Target, a group-specific protein from Bacillaceae: MKFYVASSFKNIPMVRAVTESLRAAGHRLTYDWTQNERASTAKDLERIGQDEKRAILEADVVIVLLPGGKGTHVELGIALAWEKSIYLYSKVPLSLNDSTTFYHLPEIRHITGGLDEFLLLINNHYTYQEASYEQH

Starting nanobody, numbered sequentially along the chain: QVQLVESGGGLVQAGGSLRLSCTASGRTSSLAATAWFRQAPGKEREFLATVVLDDDSTYYMDSVKGRFTISRDKGKNTVYLQMDSLKPEDTAVYYCTASEADSNYWDYWGQGTQVTVSS

All structures and outcomes below are predicted by computation, and none has been checked by experiment.

## Candidate 1: Y59D

Tyr59, in the binder's CDR2, lies against the target's helical residues Pro13, Arg16 and Ala17. What does Y59D do?

Prediction: It ranks lower, so the starting design remains the parent, the best design so far. No reliable binding pose emerges. Aspartate could in principle pair with arginine, but it probably cannot replace the ring's broad contact with the helix.

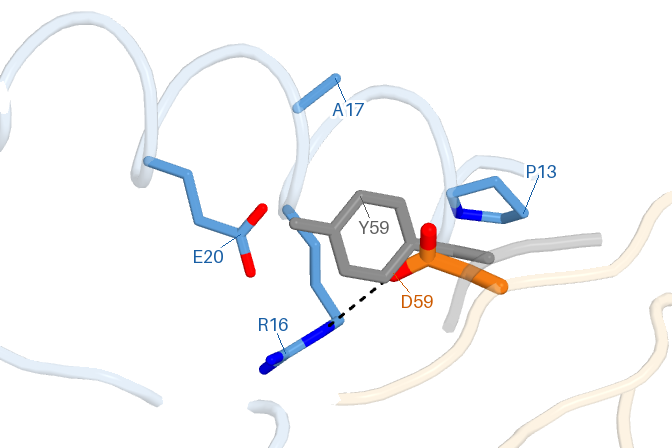
Y59D near target Pro13, Arg16, Ala17 and Glu20, with the old side chain gray, the new one orange and target residues blue. Dashes in these pictures mark polar contacts in a single prediction; the text counts only contacts that most of the models share.

## Candidate 2: W106S

Trp106 in CDR3 rests on target Phe9 and hydrogen-bonds to the backbone of target Thr34, while its own backbone pairs with that of target Asn36. How does W106S fare?

Prediction: The substitution is disfavored by the calculation and dropped. The binder's placement becomes uncertain, likely because serine can reproduce neither the indole's packing nor its reach.

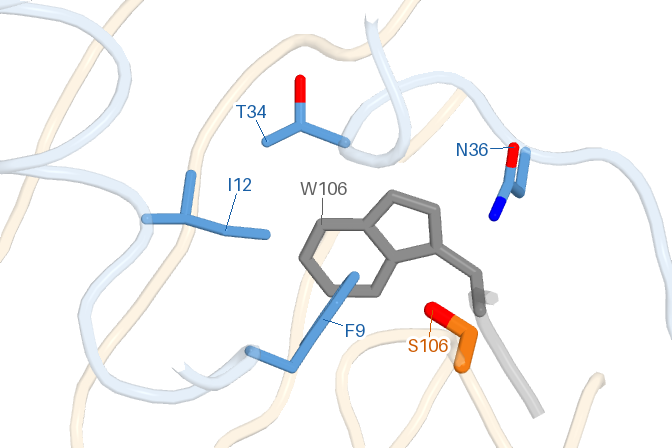
W106S with target Phe9, Ile12, Thr34 and Asn36.

## Candidate 3: S99H

Ser99 in CDR3 also touches target Phe9. What happens when S99H puts a ring here?

Prediction: The candidate ranks far lower and is discarded. It yields no dependable pose, so its contacts are unknown, but the space beside Phe9 may be too tight for histidine.

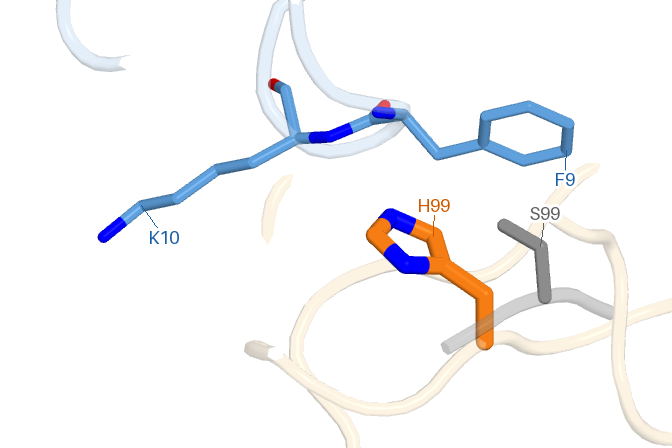
S99H with target Phe9 and Lys10.

## Candidate 4: S99L

S99L makes the same binder serine, next to target Phe9, into a hydrophobic leucine. How does this compare with the parent?

Prediction: It is predicted to be severely damaging, and serine stays. The complex cannot be modelled with confidence. Leucine often suits an aromatic neighbor, so its bulk is the likelier problem.

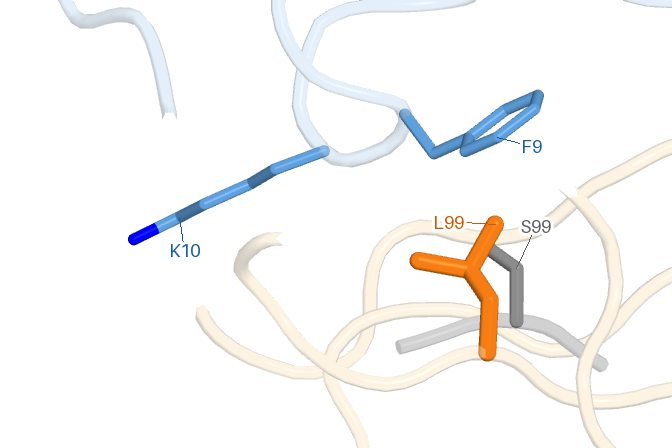
S99L with target Phe9 and Lys10.

## Candidate 5: S99E

Binder Ser99 contacts target Phe9, which is followed in sequence by Lys10. What is the effect of adding a negative charge with S99E?

Prediction: The calculation strongly disfavors it, and the parent is unchanged. Again no trustworthy pose appears. Aromatic, aliphatic and acidic replacements all fare badly, which points to size as their shared fault.

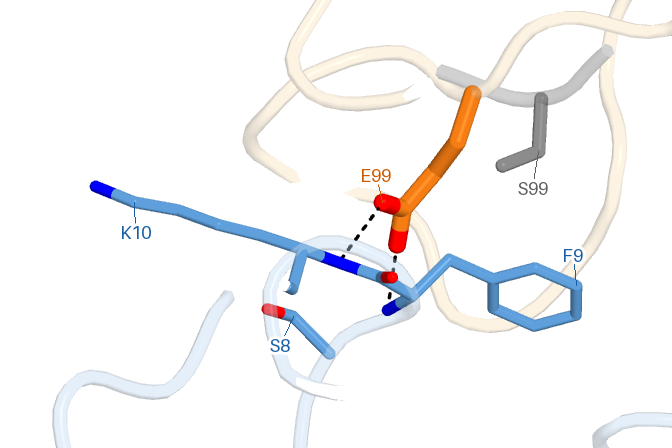
S99E with target Ser8, Phe9 and Lys10.

## Candidate 6: N104H

Asn104 in CDR3 touches and hydrogen-bonds to target Glu52, and its backbone bonds to target Asn36. Where does N104H rank?

Prediction: It ranks higher and becomes the parent. His104 keeps those interactions, adds packing against target Trp33 and Glu75, and hydrogen-bonds to the backbone of target Ser7. Elsewhere, binder Arg45 and Asp102 gain contact with target Glu37 and Gly69, respectively. The imidazole seems to fill this partly aromatic, partly acidic site more fully while still supplying polar bonds.

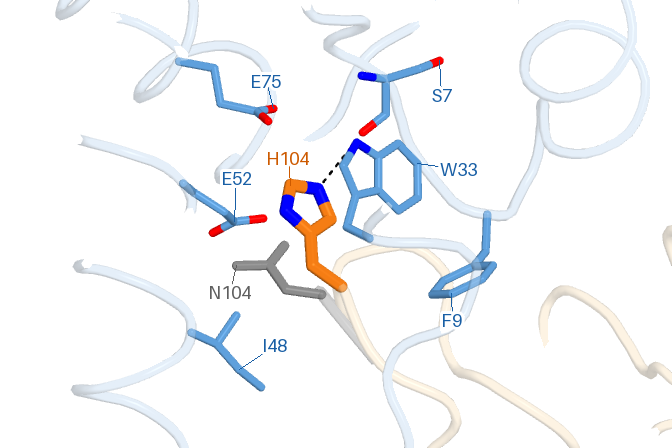
N104H with target Ser7, Phe9, Trp33, Ile48, Glu52 and Glu75.

## Candidate 7: S99L

With His104 now in the binder, Ser99 still sits against target Phe9. What does S99L do in this background?

Prediction: It ranks far below the new parent and is rejected. No convincing pose is found, suggesting that the gain at position 104 does not relieve crowding at position 99.

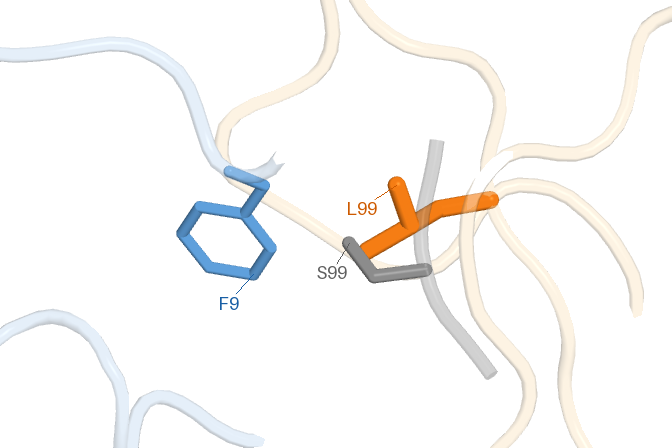
S99L with target Phe9.

## Candidate 8: D102S

Asp102 in CDR3 touches target Gly69 and hydrogen-bonds to the backbone of target Lys70. What follows from D102S?

Prediction: The substitution is predicted to be damaging and is not kept. Ser102 makes no lasting target contact, and the backbone bond between binder Ala101 and target Phe9 disappears too. Aspartate may help hold this stretch of the loop in place.

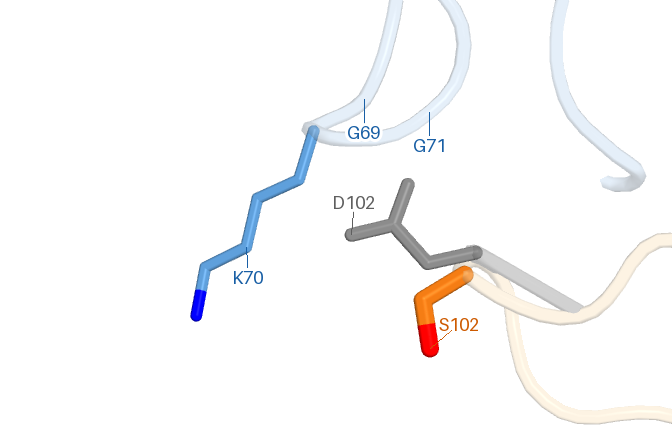
D102S with target Gly69, Lys70 and Gly71.

## Candidate 9: H104V

Binder His104 nestles among target Trp33, Glu52 and Glu75, with hydrogen bonds to target Ser7, Asn36 and Glu52. How does the design respond to H104V?

Prediction: The candidate is strongly disfavored by the calculation, so histidine remains. The binder has no reliable placement. Short, branched valine cannot form side-chain hydrogen bonds as asparagine and histidine do, and probably leaves the acidic site unsatisfied.

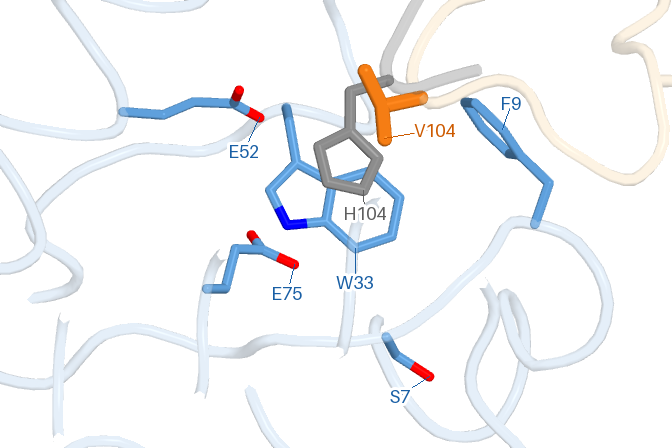
H104V laid onto the parent's pose, with target Ser7, Phe9, Trp33, Glu52 and Glu75.

## Candidate 10: E100D

Glu100 in CDR3 only grazes target Phe9. E100D keeps the charge on a shorter side chain; what is the result?

Prediction: It ranks lower, and glutamate is retained. Asp100 likewise just brushes Phe9, while binder Asp102 loses its contact with target Gly69. The contacts at position 100 do not explain the drop, though an effect on loop shape is possible.

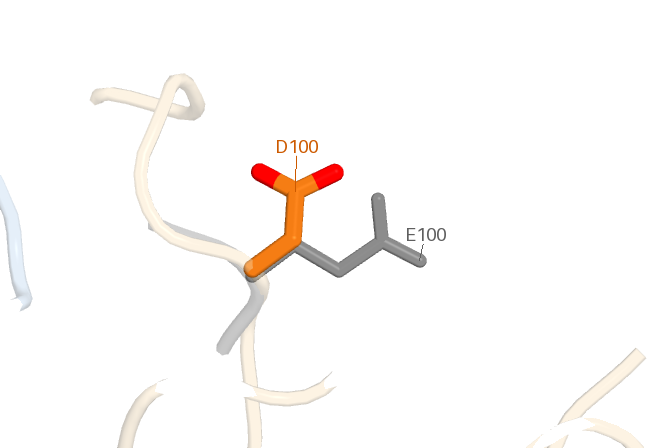
E100D, with no target residue close enough to be drawn.

## Candidate 11: A101V

Ala101 in CDR3 forms a backbone-to-backbone hydrogen bond with target Phe9 and leans on target Lys10. What does A101V change?

Prediction: It is predicted to be tolerated, ranking about level with the parent, which keeps alanine. Val101 preserves both interactions. A bond made by the main chain presumably leaves some freedom in the choice of side chain.

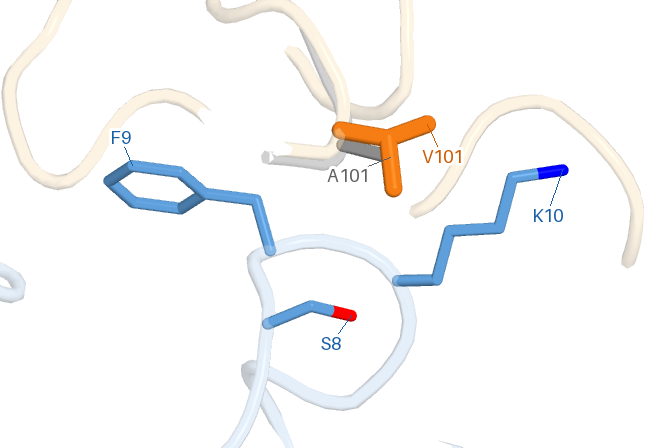
A101V with target Ser8, Phe9 and Lys10.

## Candidate 12: V52T

Val52 in CDR2 contacts target Lys10 and Pro13. How does V52T, which exchanges a methyl group for a hydroxyl, fare?

Prediction: It is favored by the calculation and joins N104H in the parent. Thr52 keeps the Pro13 contact but lets go of Lys10. Binder Tyr59 now reaches target Glu20, while binder Phe47 loses target Gln35. A similarly sized but more polar residue may sit better near the lysine, although the contacts give no clear explanation.

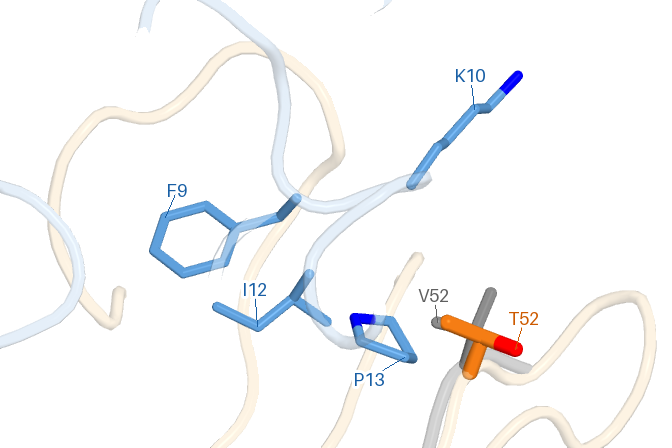
V52T with target Phe9, Lys10, Ile12 and Pro13.

## Candidate 13: D107N

Asp107 in CDR3 has only marginal contact with target Arg38. What happens when D107N removes its charge?

Prediction: The candidate ranks about the same and is not carried forward. The backbone of Asn107 hydrogen-bonds to Arg38, but binder Ser103 comes away from target Phe9. The gain and loss may offset each other, and the charge appears dispensable.

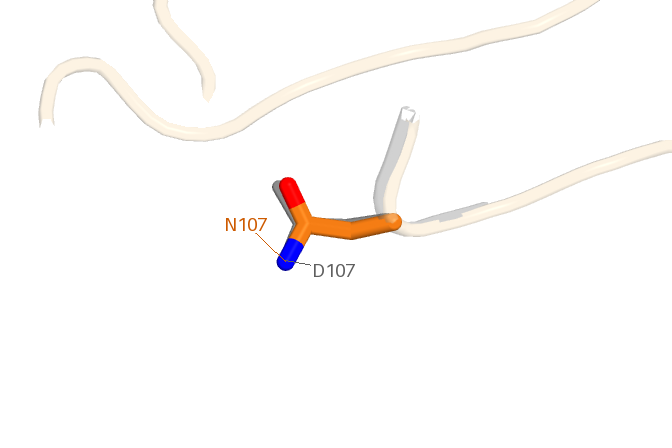
D107N, with no target residue near enough to show.

## Candidate 14: S99A

Binder Ser99 remains against target Phe9. Where does S99A, which removes its hydroxyl, leave the design?

Prediction: The substitution is predicted to be advantageous, making the parent V52T+S99A+N104H. Ala99 still touches Phe9, and no new contact accounts for the gain. A methyl group plausibly offers the ring a nonpolar partner without the bulk of leucine, histidine or glutamate.

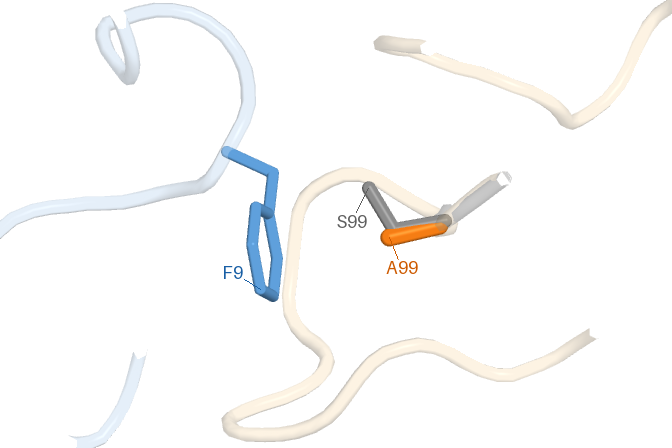
S99A with target Phe9.

## Candidate 15: Y59S

Binder Tyr59 now spans target Pro13, Arg16, Ala17 and Glu20. What comes of Y59S, which keeps a hydroxyl but no ring?

Prediction: It ranks far lower, and tyrosine stays. Ser59 reaches only Pro13 and Arg16. Binder Met61 loses target Glu20, and binder Trp106 loses a backbone bond to target Arg38. New contacts from binder Phe47, Asp102 and Trp109 to target Gln35, Lys70 and Arg38, respectively, do not compensate. As with aspartate, the likely cause is poorer coverage of the helix.

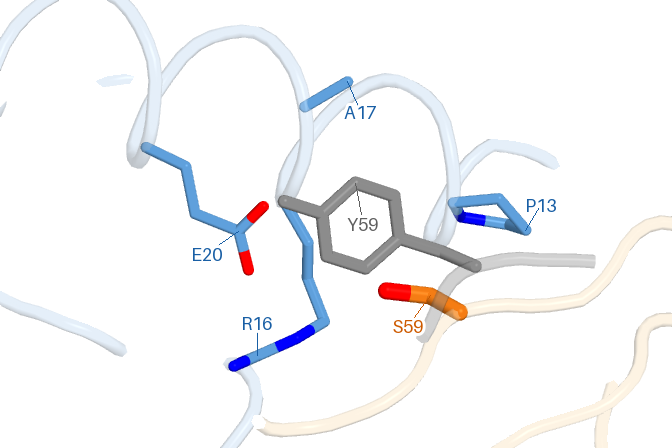
Y59S with target Pro13, Arg16, Ala17 and Glu20.

## Candidate 16: D102L

In this parent, binder Asp102 only skims target Gly69 and Lys70. How does D102L compare?

Prediction: The calculation disfavors it, so aspartate is kept. Leu102 touches the same residues just as lightly, while binder His104 regains a bond to the backbone of target Ser7 and loses contact with target Gly71. Since serine also ranks lower, the carboxylate may matter, perhaps through attraction to the nearby lysine.

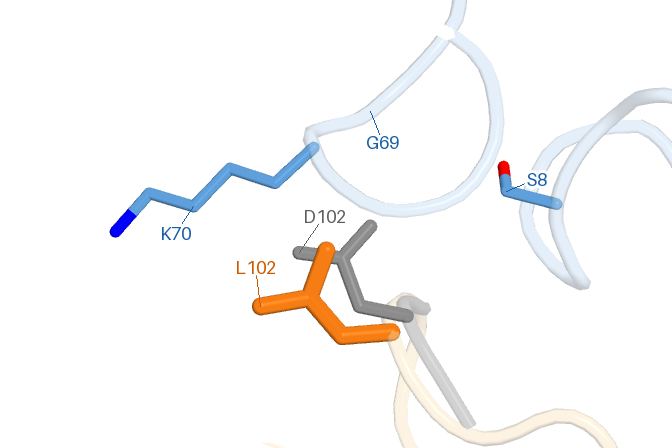
D102L with target Ser8, Gly69 and Lys70.

## Candidate 17: D56G

Asp56 in CDR2 has no persistent contact with the target. What is the effect of removing its side chain with D56G?

Prediction: It is predicted to be tolerated, with no clear gain, and the parent stands. Gly56 does not engage the target either, so this position probably contributes little to the interface.

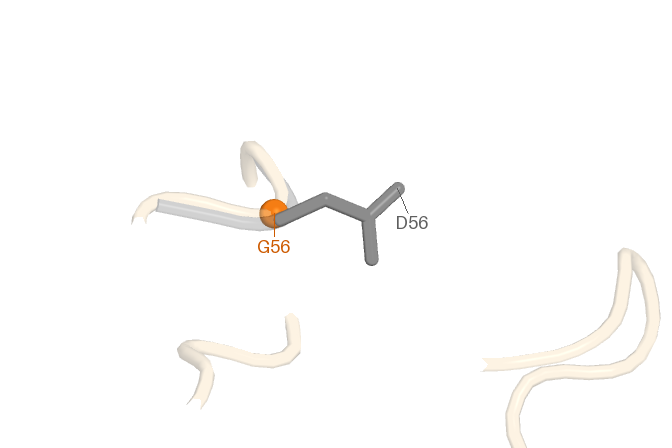
D56G, with no target residue within drawing range.

## Candidate 18: T52I

Binder Thr52 rests on target Pro13. What does the larger, nonpolar side chain of T52I do?

Prediction: It is predicted to be highly damaging, and threonine is retained. Ile52 touches target Lys10 as well as Pro13. Binder Asp54 gains a salt bridge to Lys10, binder Asp102 meets target Lys70, and binder Phe47 trades target Arg16 for Gln35. However, binder Ser57 and Tyr59 lose target Pro13 and Ala17, respectively. The extra bulk may lever CDR2 off the helix, at a cost the added contacts cannot repay.

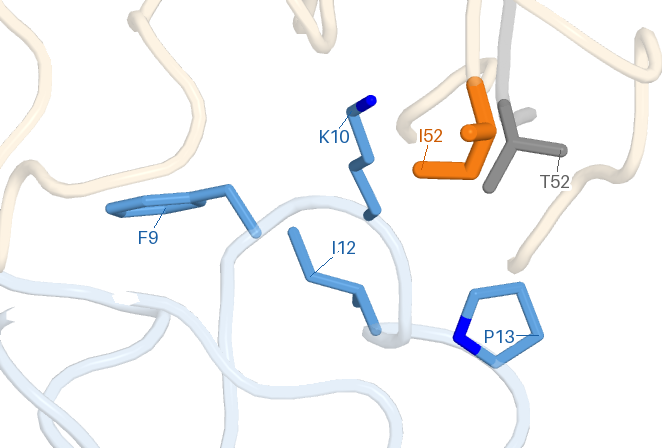
T52I with target Phe9, Lys10, Ile12 and Pro13.

## The resulting design

The best design overall is V52T+S99A+N104H, which ranks far higher than the starting nanobody and has a confidently predicted interface.

Its sequence: QVQLVESGGGLVQAGGSLRLSCTASGRTSSLAATAWFRQAPGKEREFLATVTLDDDSTYYMDSVKGRFTISRDKGKNTVYLQMDSLKPEDTAVYYCTAAEADSHYWDYWGQGTQVTVSS

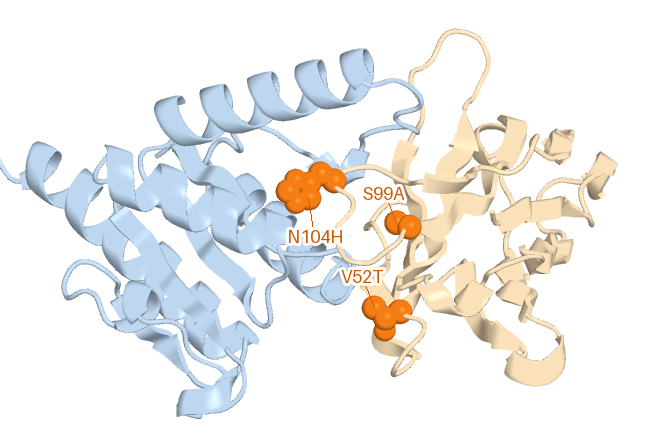
The whole final complex, with the target pale blue, the binder pale orange and the side chains of V52T+S99A+N104H as orange spheres.

## What this target wants

The predictions favor a CDR3 fitted closely around target Phe9. Binder position 99 needs a very small side chain, with alanine preferred to serine, while Trp106 supplies a large ring against target Phe9 and Ile12 and backbone bonds to target Asn36 and Arg38. At position 104, histidine is the best residue tried, probably because it both packs and hydrogen-bonds among target Trp33, Glu52 and Glu75. Binder Glu100 and Asp102 are worth keeping despite their light contacts.

Along the target helix from Pro13 to Glu20, the calculation favors the broad ring of binder Tyr59 and a compact, polar threonine at position 52. Binder Tyr105, which lies against target residues including Leu45 and Ile48, and the salt bridge from binder Arg45 to target Glu37 also form part of the modelled interface, but no candidate tests them.

The predictions argue against bulk at binder positions 99 and 52, loss of the rings at 59 and 106, and a nonpolar residue such as valine at 104. A101V, D107N and D56G are each tolerated, which suggests room for variation at those positions.